Substitutions in a nanobody against the flagellar secretion chaperone FliS

The surface that the nanobody covered was a helical face of FliS, a flagellar secretion chaperone from Gammaproteobacteria. On it, a leucine, a tyrosine and a histidine lay among acidic, basic and small polar side chains. All structures and binding outcomes described here were computed, and none was measured.

Target sequence: MNLALKKQFIKQYSDNYVETAVSEATPHKLVEMLYDAATRNIKLAKVFIQQGNNEKKSEHINKALAIINALRAGVDMDKGGEVAGNLFDLYDYCYRRLFEASLKNDTEVLDEILSHITSVSEAWKDMPENYRRASKAQIDQMSA

Starting nanobody sequence: EVQLVESGGGLVQAGGSLRLSCVASGISVGASVMAWYRQPPGNERDWVATILRRFLNYADSVKGRFTVSRDNAKNTLYLQMNSLEPEDTATYYCWDSRGPIWGQGTLVTVSS

This is the structural model for those sequences.
Amino acid sequence: MNLALKKQFIKQYSDNYVETAVSEATPHKLVEMLYDAATRNIKLAKVFIQQGNNEKKSEHINKALAIINALRAGVDMDKGGEVAGNLFDLYDYCYRRLFEASLKNDTEVLDEILSHITSVSEAWKDMPENYRRASKAQIDQMSA
Amino acid sequence: EVQLVESGGGLVQAGGSLRLSCVASGISVGASVMAWYRQPPGNERDWVATILRRFLNYADSVKGRFTVSRDNAKNTLYLQMNSLEPEDTATYYCWDSRGPIWGQGTLVTVSS
Repeated sequence: MNLALKKQFIKQYSDNYVETAVSEATPHKLVEMLYDAATRNIKLAKVFIQQGNNEKKSEHINKALAIINALRAGVDMDKGGEVAGNLFDLYDYCYRRLFEASLKNDTEVLDEILSHITSVSEAWKDMPENYRRASKAQIDQMSA
Repeated sequence: EVQLVESGGGLVQAGGSLRLSCVASGISVGASVMAWYRQPPGNERDWVATILRRFLNYADSVKGRFTVSRDNAKNTLYLQMNSLEPEDTATYYCWDSRGPIWGQGTLVTVSS
């Protein structure tokens, strides 16, 4: 994961607190934060559908869509092989389904997408600690 | 035209197993996101499982008991259902993301 994801996250959800946390995060931690933010926004959108509040629902869906798009754009297809292709396709699917669910207020689809993002987030968080704490220079070199 | 045809449903005792099949025509099962859904009698449709390339995910209620798989040579999606419970009684539907397309369903009844 790279600096572009960091910048895009800051751009969409910026305040001083968020900018500080993102600036100090490793690329691995940044992706964890993006998964957490996506799941939180999907959960909130589901609540606002149940309350009939389309304005607030659209706000949180749009935030979740932007996060998934940033994750998708951050996939290094040239260097990631089959794993990168699988992640790209999953993010693409999640993006399209989430957009469809918002149009139809389909909470079952929201629950499905939430389960997919949670599953990937858990796998991402369970990486061995030495891989999770790789230096920024090492990760940038692997991504380049 | 894309068609999905489910089979393999039936009556089974609790604790038993069934394997559902979904034969696709007009589309390759390996090229798209596919899923299983189920609709219990008198209830809303529930998501069961999704397969996308090597990514597999399951609803919590079936995790560890159900397995989704593909056979590209037979252009068929499978749902292996083990340790069946009466709460698994439903019409099971195959789904493909490209249309989206639904199969007509196959009824699974789990008796006590």

Residues are numbered sequentially along each chain, without an antibody numbering scheme. The nanobody, or binder, met the target with its loops CDR1, CDR2 and CDR3 and with part of its framework. Each step was made on the best design so far and compared with it.

Step 1. According to the structural model, Leu52Arg greatly decreased binding to the target. Leu52, in the binder's CDR2, had rested against target Asp89, Leu90 and Tyr93, whereas the arginine variant could not be placed reliably. A long, charged side chain probably suited this largely nonpolar patch poorly, despite the aspartate. The starting design was kept.

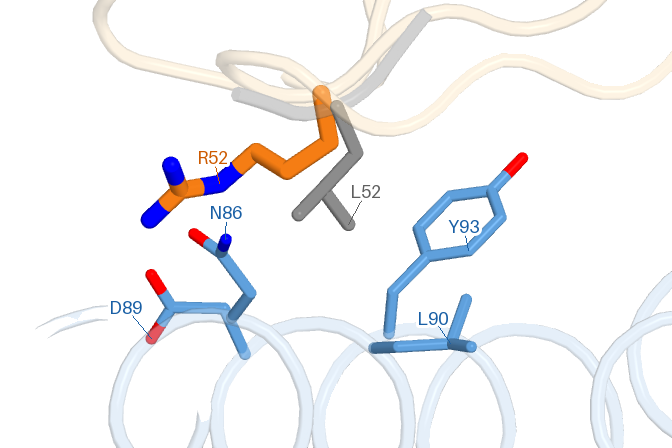
Leu52Arg is laid onto the earlier pose near target Asp89, Leu90 and Tyr93, with the old side chain gray, the new one orange and target residues blue. Throughout, dashed lines are the polar contacts of just the one model drawn; the text goes by what most predictions agree on, which may be fewer bonds.

Step 2. Thr50Val/Leu52Arg was predicted to be a much worse binder. Thr50, also in CDR2, had hydrogen-bonded to target Glu112 and leaned on His116. Valine has threonine's shape but lacks its hydroxyl. No dependable pose emerged, and since the arginine had been so damaging alone, the effect of valine could not be separated out.

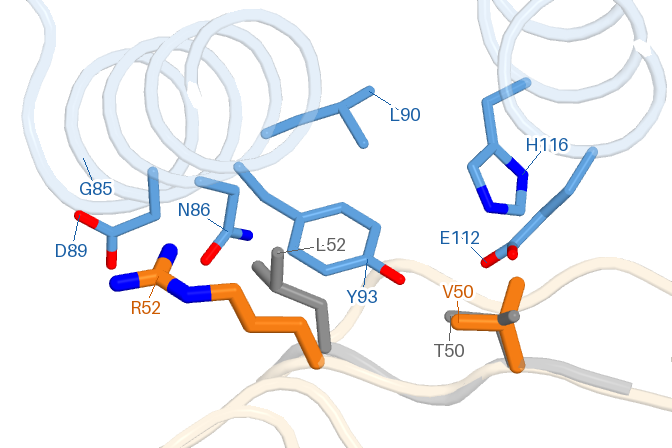
Thr50Val/Leu52Arg is overlaid on the earlier pose beside target Asp89, Leu90, Tyr93, Glu112 and His116.

Step 3. When Asn57Gln was introduced into the binder, predicted binding weakened sharply. Asn57 in CDR2 had hydrogen-bonded to the backbone and side chain of target Ser115, and to His116, against which it also lay. The variant's position was uncertain. Glutamine offers the same amide one carbon farther out, which suggests that reach mattered here.

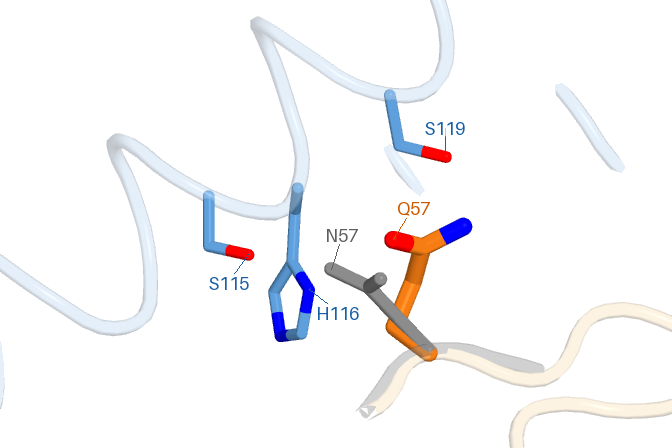
Asn57Gln is superimposed on the earlier pose with target Ser115, His116 and Ser119.

Step 4. Variant Arg53Asp, assessed against the target, showed a large loss in predicted affinity. Arg53 in CDR2 had formed a salt bridge with target Asp89 and a hydrogen bond with Asn86, packing against both. The variant found no convincing pose, plausibly because a negative charge now faced another.

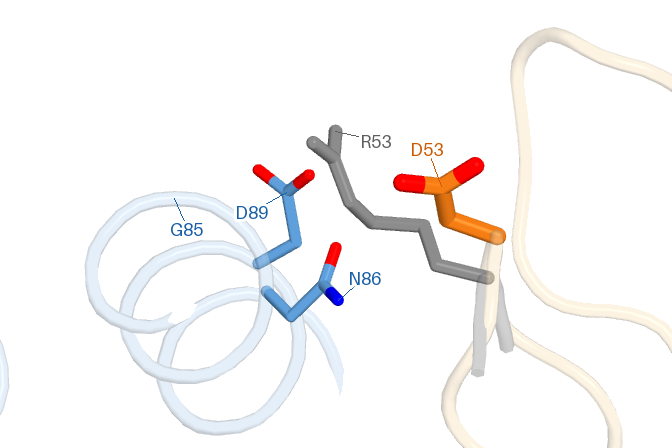
Arg53Asp is shown with target Gly85, Asn86 and Asp89.

Step 5. In the structural model, Val33Ile strongly decreased binding. Both the old and new CDR1 side chains touched target Tyr93, but elsewhere the salt bridge from binder Arg54 to target Glu82 disappeared. The extra carbon may have nudged the binder out of position, though the local contacts did not explain so large a loss.

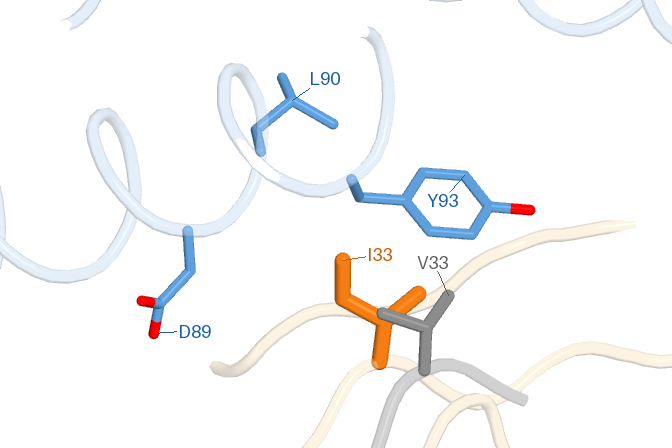
Val33Ile appears beside target Asp89, Leu90 and Tyr93.

Step 6. Asn57Leu gave a far worse binder in the prediction, with no trustworthy placement on the target. Leucine is close to asparagine in size, but its side chain cannot hydrogen-bond to target Ser115 or His116. Together with step 3, this suggested that the position needed both polarity and a short reach.

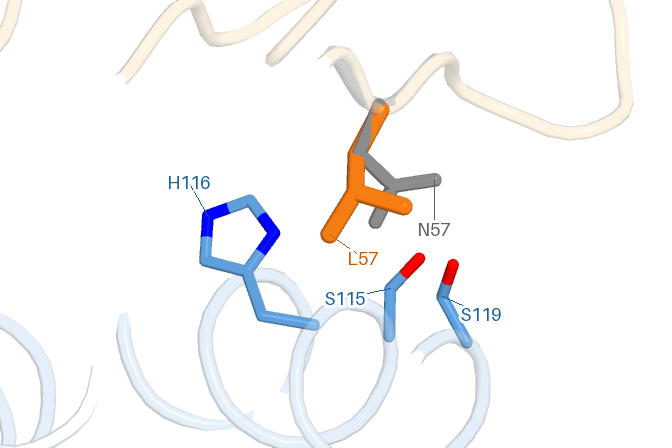
Asn57Leu is laid onto the earlier pose near target Ser115, His116 and Ser119.

Step 7. With Thr50Ala introduced, binding was expected to weaken greatly. Alanine lacks the hydroxyl that had bonded to target Glu112 and offers less surface to His116. Either loss could have contributed, and the model gave no reliable arrangement in which to tell them apart. The starting design remained the best so far.

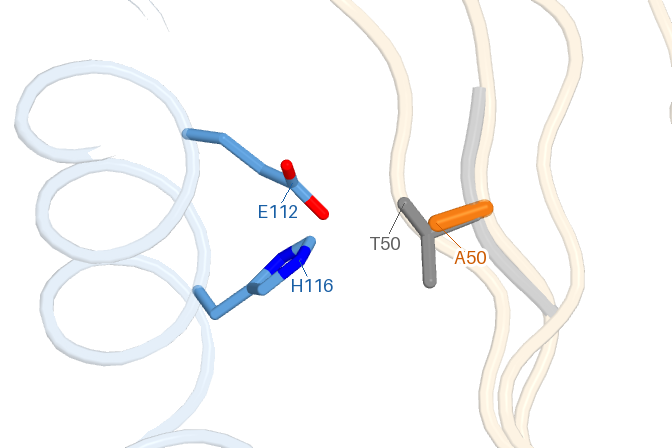
Thr50Ala is overlaid on the earlier pose with target Glu112 and His116.

Step 8. Variant Val33Thr/Arg98Lys showed a gain in computed affinity. Binder Thr33 lay against target Tyr93 as valine had, adding a hydroxyl without the bulk of isoleucine. At position 98 in CDR3, neither arginine nor lysine made lasting contact with the target. The contacts did not explain the gain, and neither substitution was tested alone. Both were carried forward in the new best design so far.

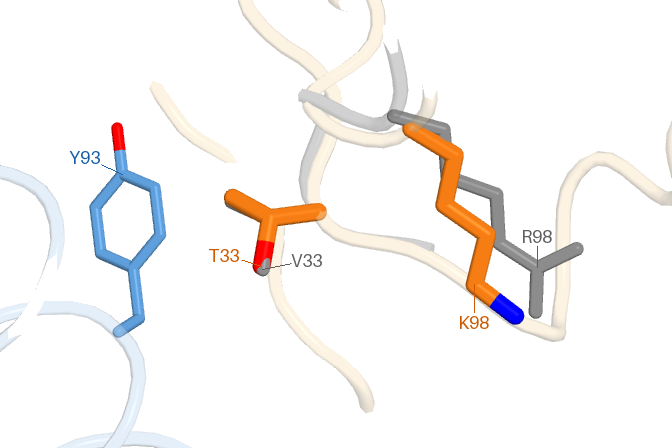
Val33Thr/Arg98Lys is shown with target Tyr93.

Step 9. According to the model, Thr50Val/Phe55Leu greatly decreased binding. Phe55 in CDR2 had set its ring against target Leu90 and His116. Leucine kept the hydrophobic character but gave up the flat ring, while valine removed the hydroxyl that had reached target Glu112. The variant had no well-defined pose, and either change could have been responsible.

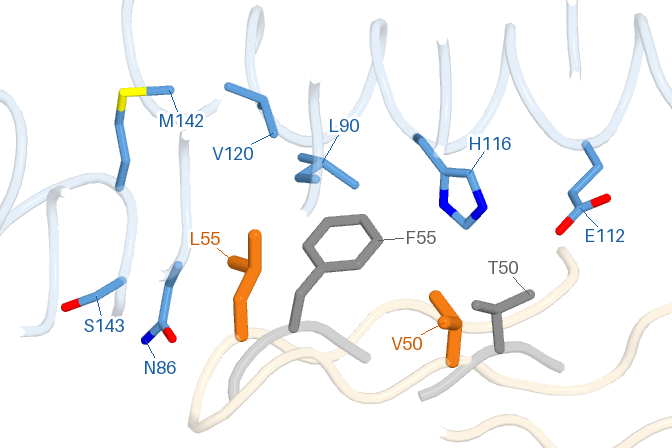
Thr50Val/Phe55Leu appears among target residues including Leu90, Glu112, His116 and Val120.

Step 10. Leu52Lys was modelled as a much worse binder and could not be positioned with confidence. Like arginine in step 1, lysine put a flexible, charged side chain where leucine had fitted against target Asp89, Leu90 and Tyr93. Nonpolar packing therefore seemed more valuable here than a possible pairing with the aspartate.

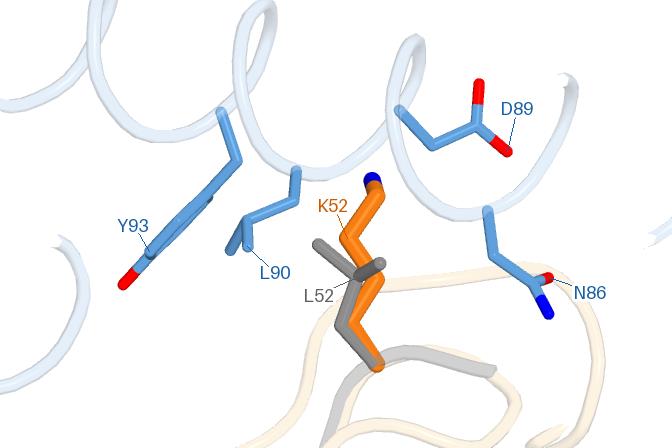
Leu52Lys is superimposed on the earlier pose beside target Asp89, Leu90 and Tyr93.

Step 11. When Trp95Asp was introduced, predicted binding weakened. Trp95 in CDR3 had lain against target Tyr93 and Arg97, and aspartate instead formed a salt bridge with that arginine. Binder Ser97 gained contact with the same target residues, while the framework's Trp47 lost its backbone hydrogen bond to target Glu108. The new contacts apparently fell short of replacing the broad aromatic ring, and tryptophan stayed.

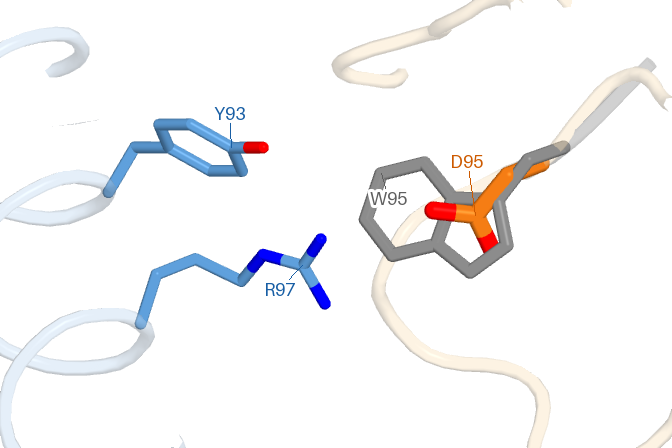
Trp95Asp is shown with target Tyr93 and Arg97.

Step 12. Variant Trp95Gln showed a large loss in modelled affinity. Glutamine only grazed target Arg97 and no longer rested on Tyr93. It offered neither tryptophan's surface nor aspartate's charge, which may be why the loss exceeded that of step 11.

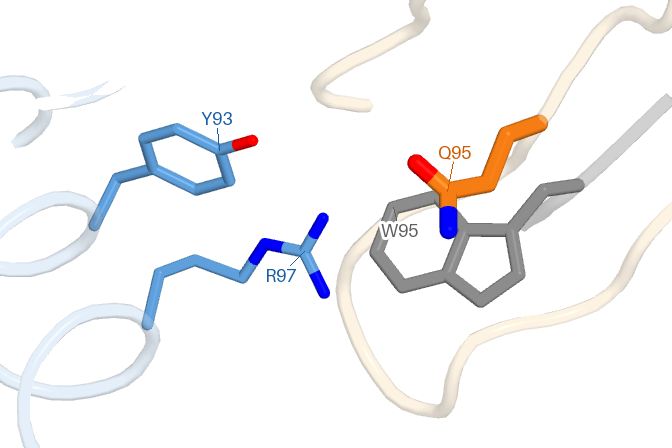
Trp95Gln appears beside target Tyr93 and Arg97.

Step 13. The structural model indicated that Thr50Val/Arg53Ser sharply decreased binding, leaving the pose unresolved. Serine was too short to copy arginine's contacts with target Gly85, Asn86 and Asp89 and had no charge, while valine could not hydrogen-bond to target Glu112. Both changes were plausible causes, but neither was isolated.

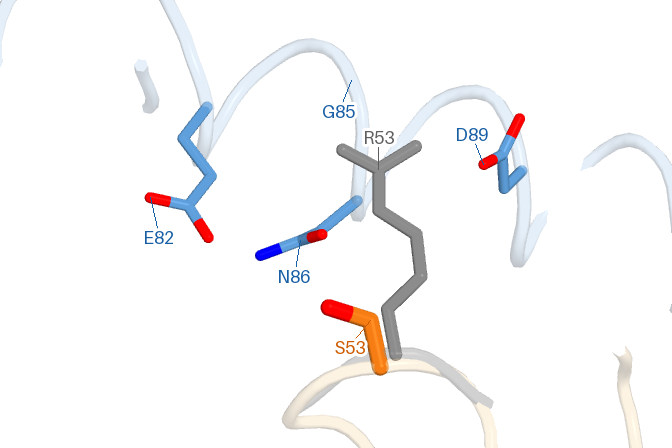
Arg53Ser is laid onto the earlier pose near target Glu82, Gly85, Asn86 and Asp89.

Step 14. Arg53Lys was predicted to be about as good a binder as the best design so far. Lysine preserved the salt bridge with target Asp89 but gave up the hydrogen bond to Asn86 and the surrounding packing. Set beside the aspartate and serine variants, this pointed to positive charge as the main requirement. With no clear gain, arginine was retained.

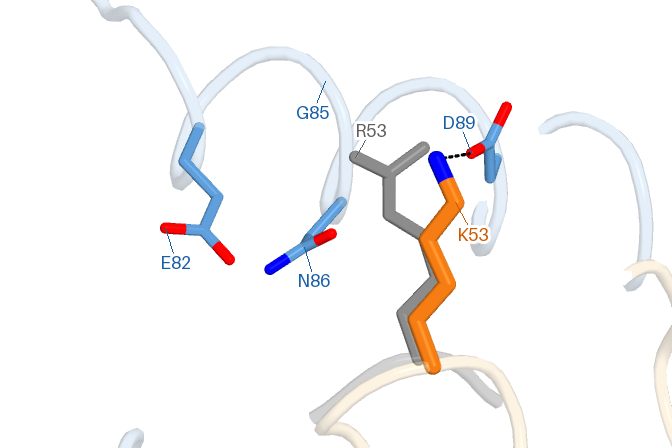
Arg53Lys is shown with target Glu82, Gly85, Asn86 and Asp89.

Step 15. Once Thr50Ser was introduced, computed binding weakened greatly, and no reliable pose was found. Serine still had a hydroxyl to offer target Glu112, so that group alone seemed insufficient. Threonine's methyl, missing from both serine and alanine, may have oriented the hydroxyl or supported the contact with target His116.

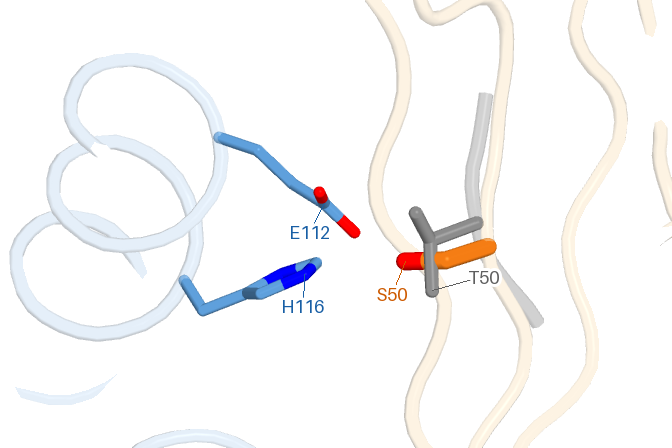
Thr50Ser appears with target Glu112 and His116.

Step 16. Variant Phe55Asn, evaluated against the target, showed a large loss in predicted affinity and had no settled placement. A small polar amide replaced the ring that had covered target Leu90 and His116. This substitution stood alone, so it supported a need for nonpolar bulk more directly than step 9 had.

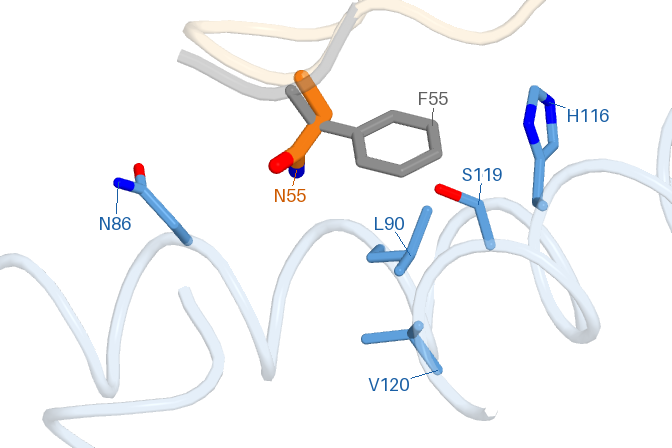
Phe55Asn is shown near target Asn86, Leu90, His116, Ser119 and Val120.

Step 17. According to the structural model, Ser97Asp increased binding to the target. Ser97 in the binder's CDR3 had only brushed target Tyr93. Aspartate settled against that ring and formed a salt bridge with target Arg96. The gain probably came from giving a lightly used position a charge complementary to the nearby surface. The substitution was kept.

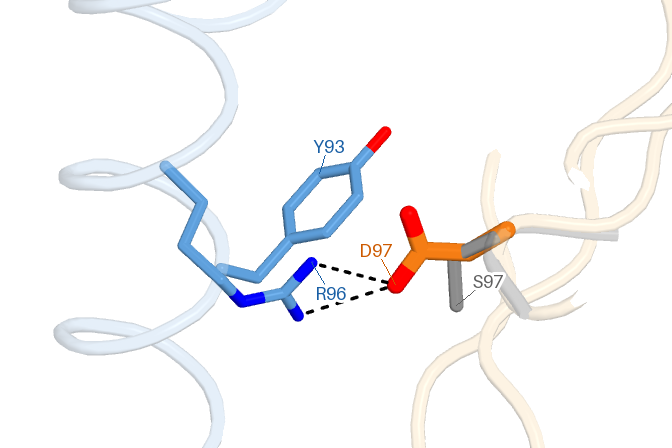
Ser97Asp appears beside target Tyr93 and Arg96.

The best design overall was Val33Thr/Ser97Asp/Arg98Lys. It was predicted to bind better than the starting nanobody, and its interface was modelled with confidence.

Final nanobody sequence: EVQLVESGGGLVQAGGSLRLSCVASGISVGASTMAWYRQPPGNERDWVATILRRFLNYADSVKGRFTVSRDNAKNTLYLQMNSLEPEDTATYYCWDDKGPIWGQGTLVTVSS

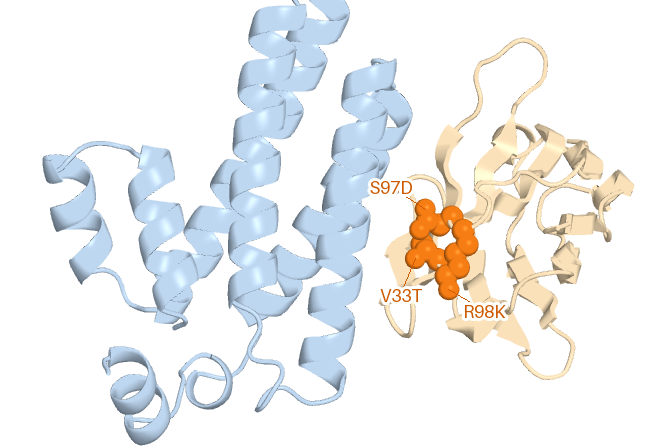
The whole final complex shows the target in pale blue and the binder in pale orange, with the Val33Thr/Ser97Asp/Arg98Lys side chains as orange spheres.

For this face of FliS, the predictions favored a binder that kept its CDR2 chemistry. Hydrophobic Leu52 and aromatic Phe55 covered the patch formed by target Leu90, Tyr93 and His116. Binder Thr50 supplied a branched side chain with a hydroxyl for target Glu112, and binder Asn57 a short amide for target Ser115 and His116. Binder position 53 did best with a positive charge opposite target Asp89, from either arginine or lysine. Binder Tyr37, Trp47 and Arg54 also made contacts, but were never varied.

Around target Tyr93, the predictions favored the broad ring of binder Trp95, an aspartate at binder position 97 to pair with target Arg96, and a small branched residue at binder position 33, where threonine was tested only together with Lys98. They argued against a positive charge at binder position 52, a negative one at 53, extra bulk at 33, a smaller residue at 50, a longer or nonpolar one at 57, and polar replacements for the rings at 55 and 95.